Mutating a minibinder against a Thermotogae antitoxin

The target is an antitoxin from Thermotogae.

Target sequence: MDLSRVSFYSLADAKARFSQVVEEAKTKDVVVTKNGVPAVAVIDYEKYKKLMEFMDEILDTYLLDIGNVEKYLELKRYFEFNDSQEV

Starting binder sequence: SEEERKEVARLLTLAMVQLMFYAADRDEESLEEFVEYFDEAFGYEEVLEGIGFSEEALSEAVRRLRSGERESEGVDILIIMLQIYDILQALSQ

Computed backbone of the complex, before any changes:
Amino acid sequence: MDLSRVSFYSLADAKARFSQVVEEAKTKDVVVTKNGVPAVAVIDYEKYKKLMEFMDEILDTYLLDIGNVEKYLELKRYFEFNDSQEV
Amino acid sequence: SEEERKEVARLLTLAMVQLMFYAADRDEESLEEFVEYFDEAFGYEEVLEGIGFSEEALSEAVRRLRSGERESEGVDILIIMLQIYDILQALSQ
């Protein structure tokens, strides 16, 4: 419904309510802040997989269409090896 | 219109690709390309309103990224990717 909603939790609130944070992440993007600055995101695992698959698909289309196979392989390796550490 | 929806989807897909380049290499040219595609896509206000999109978190993440604020750069990139993904899914409906 509201695609624009991101839920922000201070570090203290996230610690106190982590079960709530995990549950909310199933339907929204959740960001934990430290001193008002985004520090980590909590992402629904299935959404993360779909995002990665989507990114892989658009990269395939874009880079193979323009013929930059070297860049294509470099990015495929980077995102596949770094799934647990989003940029 | 359907033509405008397709154009917004094209622009945001290209923006996503450039953001991926920046995430991997921190190539400033890729960041500039991302910003150009993003700004052009967000000029289609009627399309974004039509899918119910209204975004403070996305705008703030982009603002921090383009200003060179590094403290939250990794999380800002992720916020932007997640939000663009959601918009692209809504546009495909």

Nothing here is measured: the structures are computed, and every effect on binding is a prediction from how a model judges the interface.

The starting binder is the first template, meaning the best design so far, against which a mutant is compared. The first mutation, R26->F, replaces a binder loop arginine that has no lasting contact with the target. It is predicted to be very harmful, and the model can no longer place the binder reliably. The contacts don't explain why, though swapping a charge for an aromatic ring might disturb the loop.

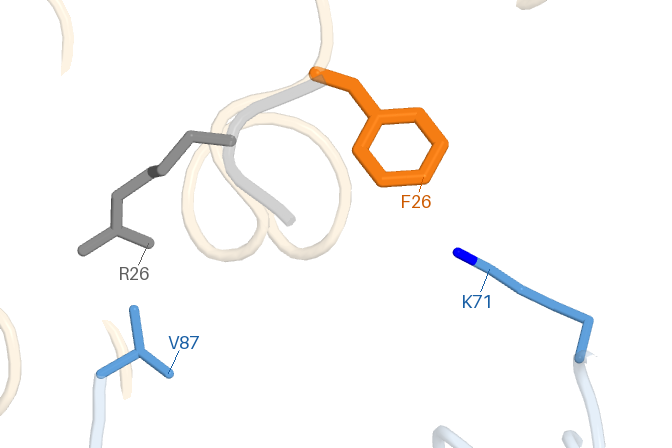
R26->F laid onto the template's pose near target K71 and V87, with the old side chain gray, the new one orange and target residues blue. Dashes in these pictures mark polar contacts in a single prediction; the text counts only contacts that most of the models share.

T13->V changes a threonine in the binder's helix 1 that rests against target I58. This is predicted to be harmless but no gain, so the template stays. Valine still touches I58. The two side chains have nearly the same shape, which suggests the hydroxyl contributes little.

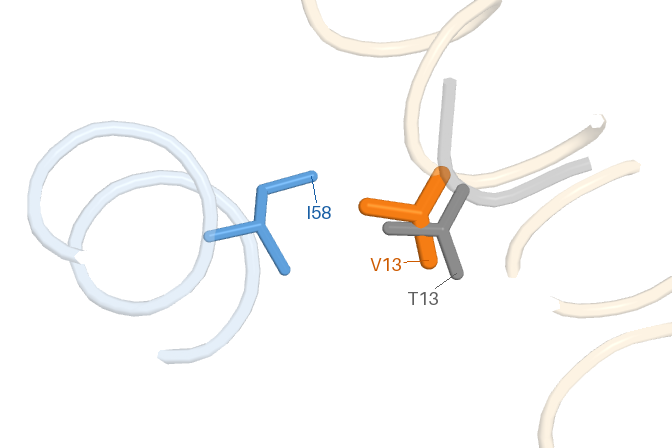
T13->V beside target I58.

L88->A shortens a helix 4 leucine that lies against target F54. The mutant ranks better and becomes the template. Alanine still reaches F54, while binder M16 picks up target M55, binder M81 picks up target L51, and binder V17 loses target I58. Perhaps the smaller side chain lets the neighboring methionines settle closer to the target helix.

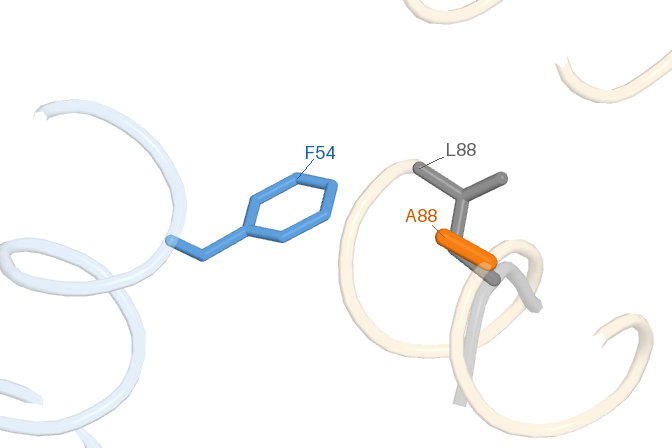
L88->A beside target F54.

A24->W puts a large ring system in place of a helix 1 alanine touching target Y78. It is expected to hurt badly, and no dependable binding arrangement emerges. The likely reason is crowding, since a spot where a methyl group already meets the target may have no room for tryptophan.

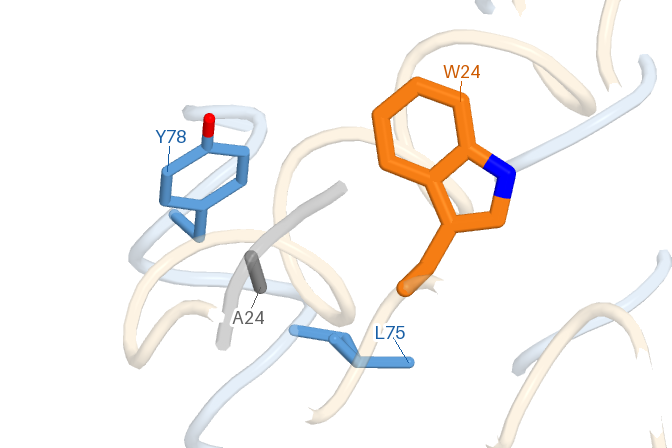
A24->W laid onto the template's pose, with target L75 and Y78.

F21->I and G52->P come together. In helix 1, F21 contacts target L63, K71 and L75, while G52 is a loop residue with no regular target partner. The pair is computed to be favorable, and both go into the template. Of the old partners, I21 keeps only K71, and P52 grazes target L3. Binder V17 now reaches target L63, and binder S54 meets target V6. Proline may stiffen the loop, or isoleucine may let helix 1 sit differently, but their effects can't be separated.

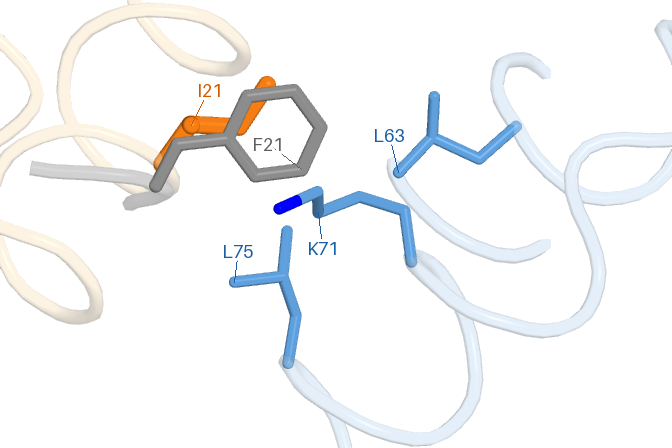
F21->I with target L63, K71 and L75.

The next mutant combines A23->G, A24->L and L78->N. In helix 1, the backbone of A23 hydrogen-bonds to target Y78 and A24 touches the same tyrosine, while the binder's own L78, in helix 4, contacts target I43. It ranks far worse, with no trustworthy placement on the target. Any of these could be responsible: glycine loosens helices, leucine may crowd the tyrosine, and asparagine is a polar partner for a nonpolar isoleucine.

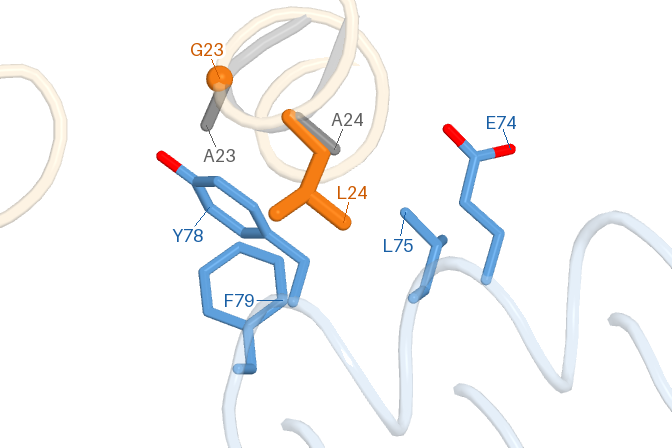
A24->L and A23->G laid onto the template's pose, with target E74, L75, Y78 and F79.

A57->K is paired with Y85->M. From helix 3, A57 sits against target V6 and F8, and from helix 4, Y85 lies across target K47, K50, L51 and F54. Together they are computed to be strongly unfavorable. M85 keeps the tyrosine's partners, but K57 only skims V6, and binder V17, S54 and R64 lose target L63, V6 and P38, respectively. A long, charged lysine seems ill suited to that nonpolar strand surface, although the methionine may share the blame.

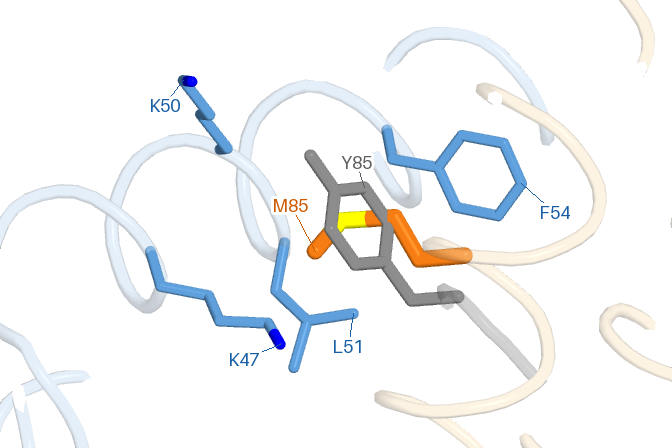
Y85->M among target K47, K50, L51 and F54.

A24->G removes the methyl group touching target Y78, and Q89->F replaces a helix 4 glutamine that just brushes target F54. The prediction is that this hurts a great deal, and the model finds no convincing complex. Alanine may be both small enough to fit and better than glycine at holding the helix, but the added phenylalanine could equally be the problem.

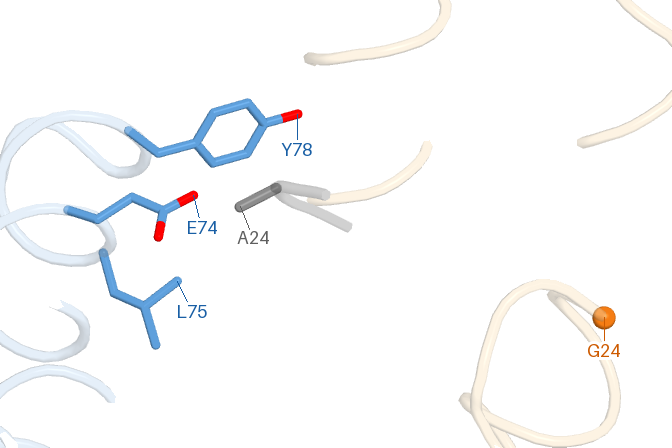
A24->G laid onto the template's pose, with target E74, L75 and Y78.

Y85->F takes only the hydroxyl off the ring that spans target K47, K50, L51 and F54. The mutant ranks about level with the template and isn't kept. All those contacts persist, so the ring probably does the work, lying against the nonpolar residues and the carbon stems of the lysines.

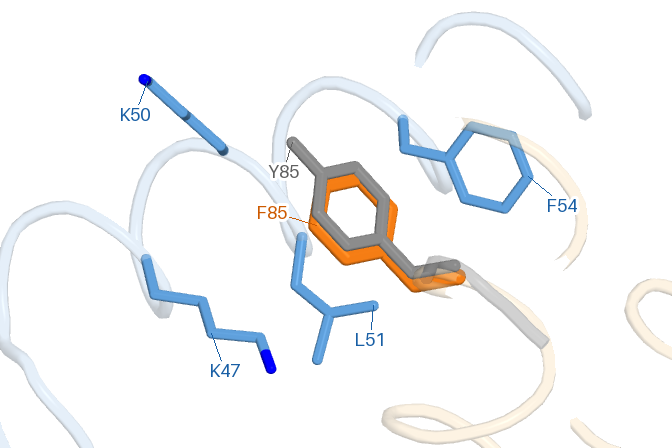
Y85->F among target K47, K50, L51 and F54.

S72->R changes a small loop residue resting on target P38. A large loss of binding is predicted. Arginine contacts target V37 and A39 instead, and neighboring binder E71 loses V37. The long, charged side chain appears to displace a loop that otherwise fits closely against this nonpolar strand.

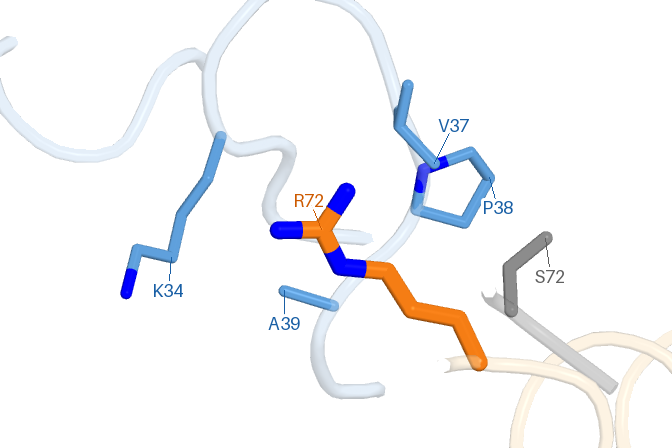
S72->R with target K34, V37, P38 and A39.

A57->M, E71->M and Y85->W are tried as a set. A57 touches target V6 and F8, loop residue E71 leans on target V37, and Y85 covers target K47, K50, L51 and F54. This mutant ranks far below the template, and its position on the target is uncertain. Both mutants that enlarge A57 fare poorly, which hints at a tight space, but both also change Y85.

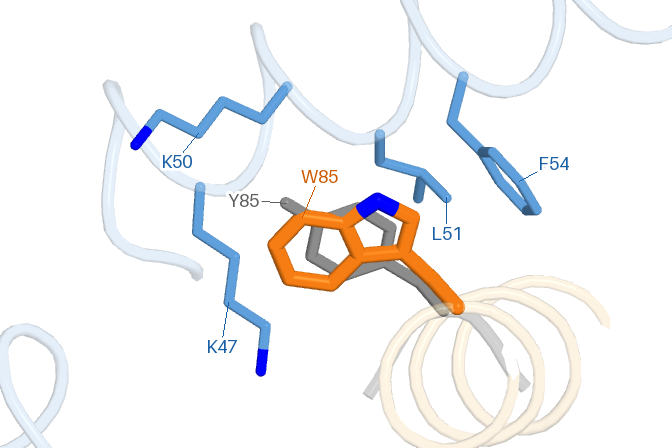
Y85->W with target K47, K50, L51 and F54.

M20->Q and R64->Q alter separate patches. M20, in helix 1, nestles among target M55, L59 and F79, and R64, in helix 3, lies against target P38. The combination is predicted to be harmful. Q20 still touches M55 and hydrogen-bonds to its backbone, but gives up L59 and F79, and Q64 drifts out of contact. Nearby, binder V17 trades target L63 for I58 and L59, and binder Q18 hydrogen-bonds to target Y62, while binder I21 and A23 lose their links to target K71 and Y78. The new hydrogen bonds apparently don't make up for the lost contacts.

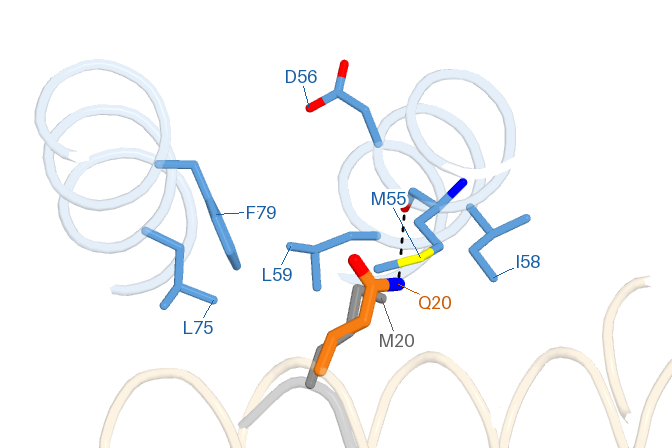
M20->Q with target M55, D56, I58, L59, L75 and F79.

A23->N comes with S54->Y. A23 supplies the backbone hydrogen bond to target Y78, and loop residue S54 touches target V6. The pair is expected to hurt severely. N23 loses the hydrogen bond and only grazes Y78, the new tyrosine contacts target R5 and V6, and binder M81 loses target L51. Asparagine's poor fit in helices and tyrosine's bulk are both plausible causes.

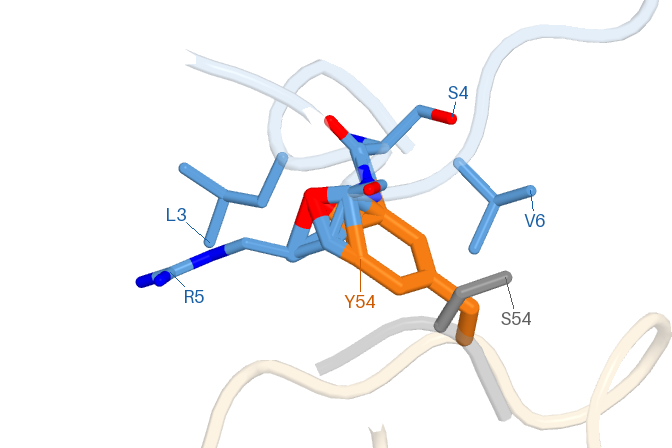
S54->Y with target L3, S4, R5 and V6.

Next are V17->L, D39->E and F53->Y. In helix 1, V17 contacts target Y62 and L63. D39, in helix 2, has no persistent target contact, and loop residue F53 makes a backbone-to-backbone hydrogen bond with target L3. The set is predicted to be helpful, and all three join the template. L17 adds target I58 to the valine's partners, E39 stays off the interface, and Y53 only lightly touches target L3, S4 and R5. Binder I21 and M81 lose target K71 and L51. Leucine filling more of the nonpolar surface is a reasonable explanation, though no mutant tests it alone.

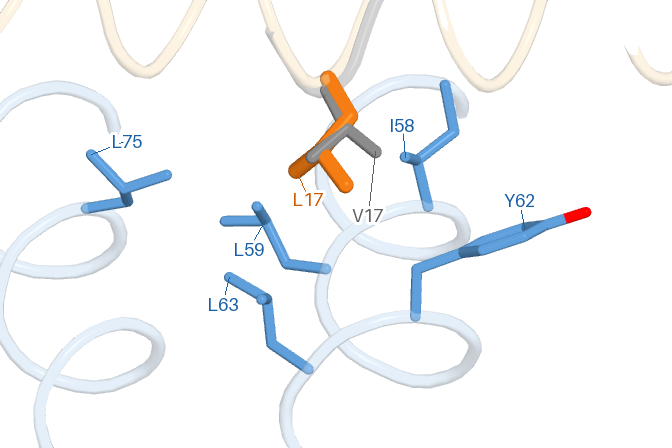
V17->L with target I58, L59, Y62, L63 and L75.

L82->V shortens a helix 4 leucine in contact with target D29, I43 and L51. The change is computed to be unfavorable. Valine makes only glancing contact with those residues and target K47, although binder M16 gains target M55. It seems too short to fill the space.

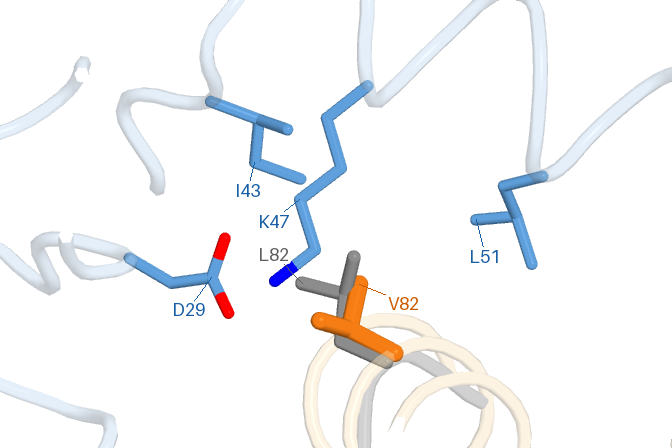
L82->V with target D29, I43, K47 and L51.

D25->E, D76->Y and Q83->N form the next mutant. D25, in helix 1, makes a salt bridge with target K71 while sitting near the like-charged target E74. In helix 4, D76 brushes target P38 and Q83 hydrogen-bonds to target D29. The mutant ranks worse. E25 keeps both charge interactions and Y76 still hardly meets P38, but the shorter N83 loses the hydrogen bond. Binder S72, V75 and M81 gain contacts, while binder P52, S54 and A57 lose target R5, V6 and F8. The missing bond and the looser hold on that strand may both contribute.

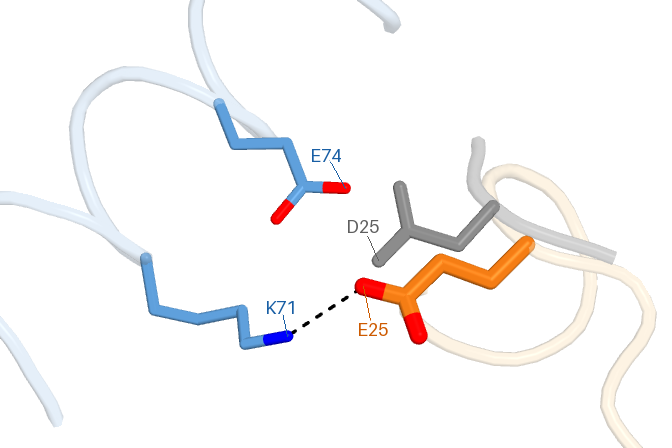
D25->E with target K71 and E74.

A23->T changes the residue whose backbone hydrogen-bonds to target Y78. Predicted binding is essentially unchanged, and the template keeps alanine. Threonine preserves the bond and adds contact with target Y78 and F79, while binder M16 and M81 gain target M55 and L51. Extra contacts evidently need not improve the ranking, and the preserved bond may matter more.

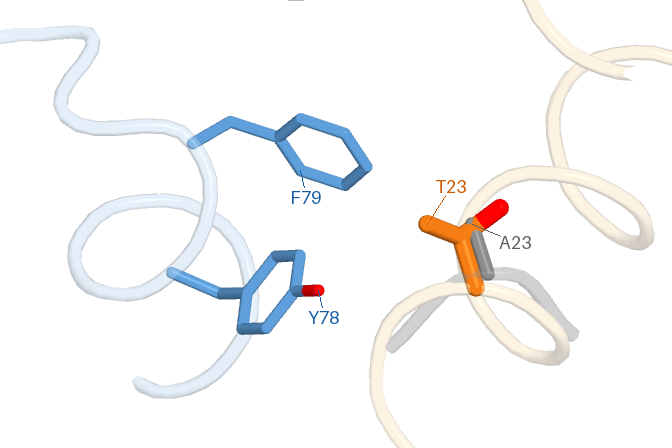
A23->T beside target Y78 and F79.

E71->V, I79->V and D86->E are made together. Loop residue E71 leans on target V37. In helix 4, I79 contacts target V31, and D86 forms a salt bridge with target K47 close to the like-charged target D29. The set is expected to hurt. V71 keeps V37, but V79 scarcely reaches V31. E86 retains both charge interactions and adds a salt bridge to target R5, and binder S54 and M81 gain target R5 and L51. Thinner packing at position 79 may outweigh these gains, though that is not isolated.

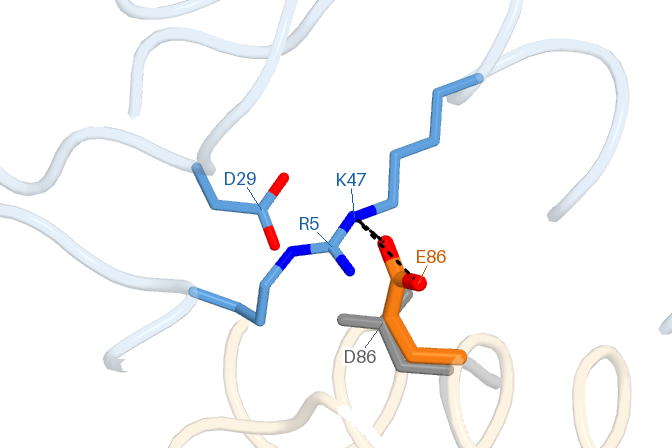
D86->E with target R5, D29 and K47.

L82->I swaps the leucine touching target D29, I43 and L51 for its isomer. It ranks below the template. Isoleucine keeps D29 and I43 but loses L51, while binder M16 gains target M55. Like valine, it branches right next to the backbone, so leucine's more distant branch is probably what reaches L51.

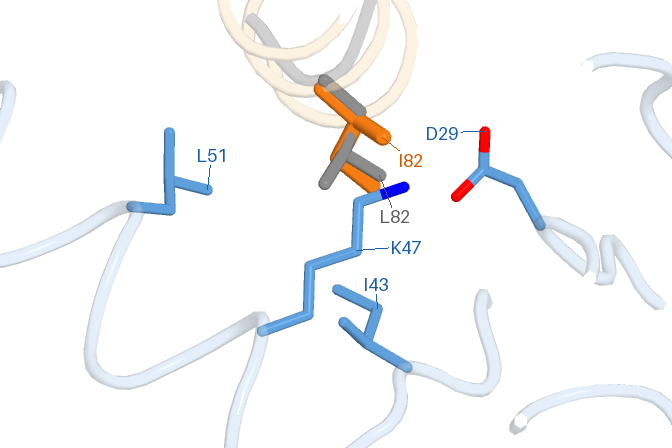
L82->I with target D29, I43, K47 and L51.

The best design overall carries V17->L, F21->I, D39->E, G52->P, F53->Y and L88->A. It ranks far better than the starting binder, and its interface is predicted with confidence.

Final binder sequence: SEEERKEVARLLTLAMLQLMIYAADRDEESLEEFVEYFEEAFGYEEVLEGIPYSEEALSEAVRRLRSGERESEGVDILIIMLQIYDIAQALSQ

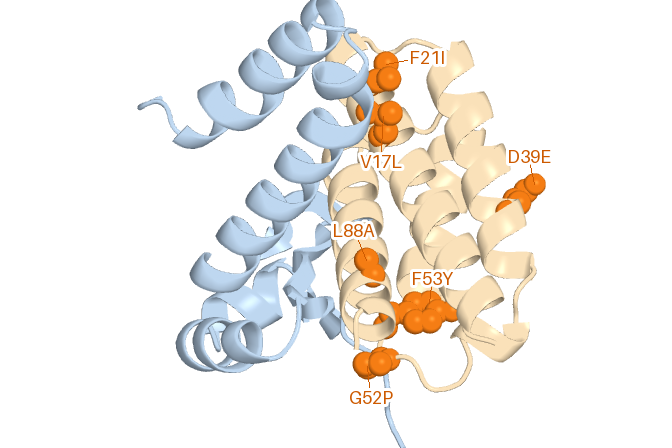
The final complex, with the target pale blue, the binder pale orange and the side chains that differ from the start as orange spheres.

For this target, the predictions favor well-fitted nonpolar side chains on binder helices 1 and 4. In helix 1, they favor leucine at 17 and methionine at 20 against target M55, I58, L59, Y62, L63 and F79, though both were tested only alongside other mutations. Threonine or valine serves at 13. Beside target Y78, they favor alanine at 24 and a residue at 23 that preserves the backbone hydrogen bond, such as alanine or threonine. D25 pairs with target K71 at the edge.

In helix 4, they favor leucine specifically at 82, tyrosine or phenylalanine at 85, and alanine over leucine at 88. V75, L78 and I79 cover the target's strands and I43, while Q83 and D86 supply polar links to target D29 and K47. The evidence for keeping these is weaker, as they were changed only in combinations or, for V75, not at all.

The predictions argue against bulky side chains at 24 and 72, and more tentatively at 57, against valine or isoleucine at 82, and against trading nonpolar packing for an extra hydrogen bond or salt bridge. They also favor keeping R26 over phenylalanine, even though it has no lasting contact with the target.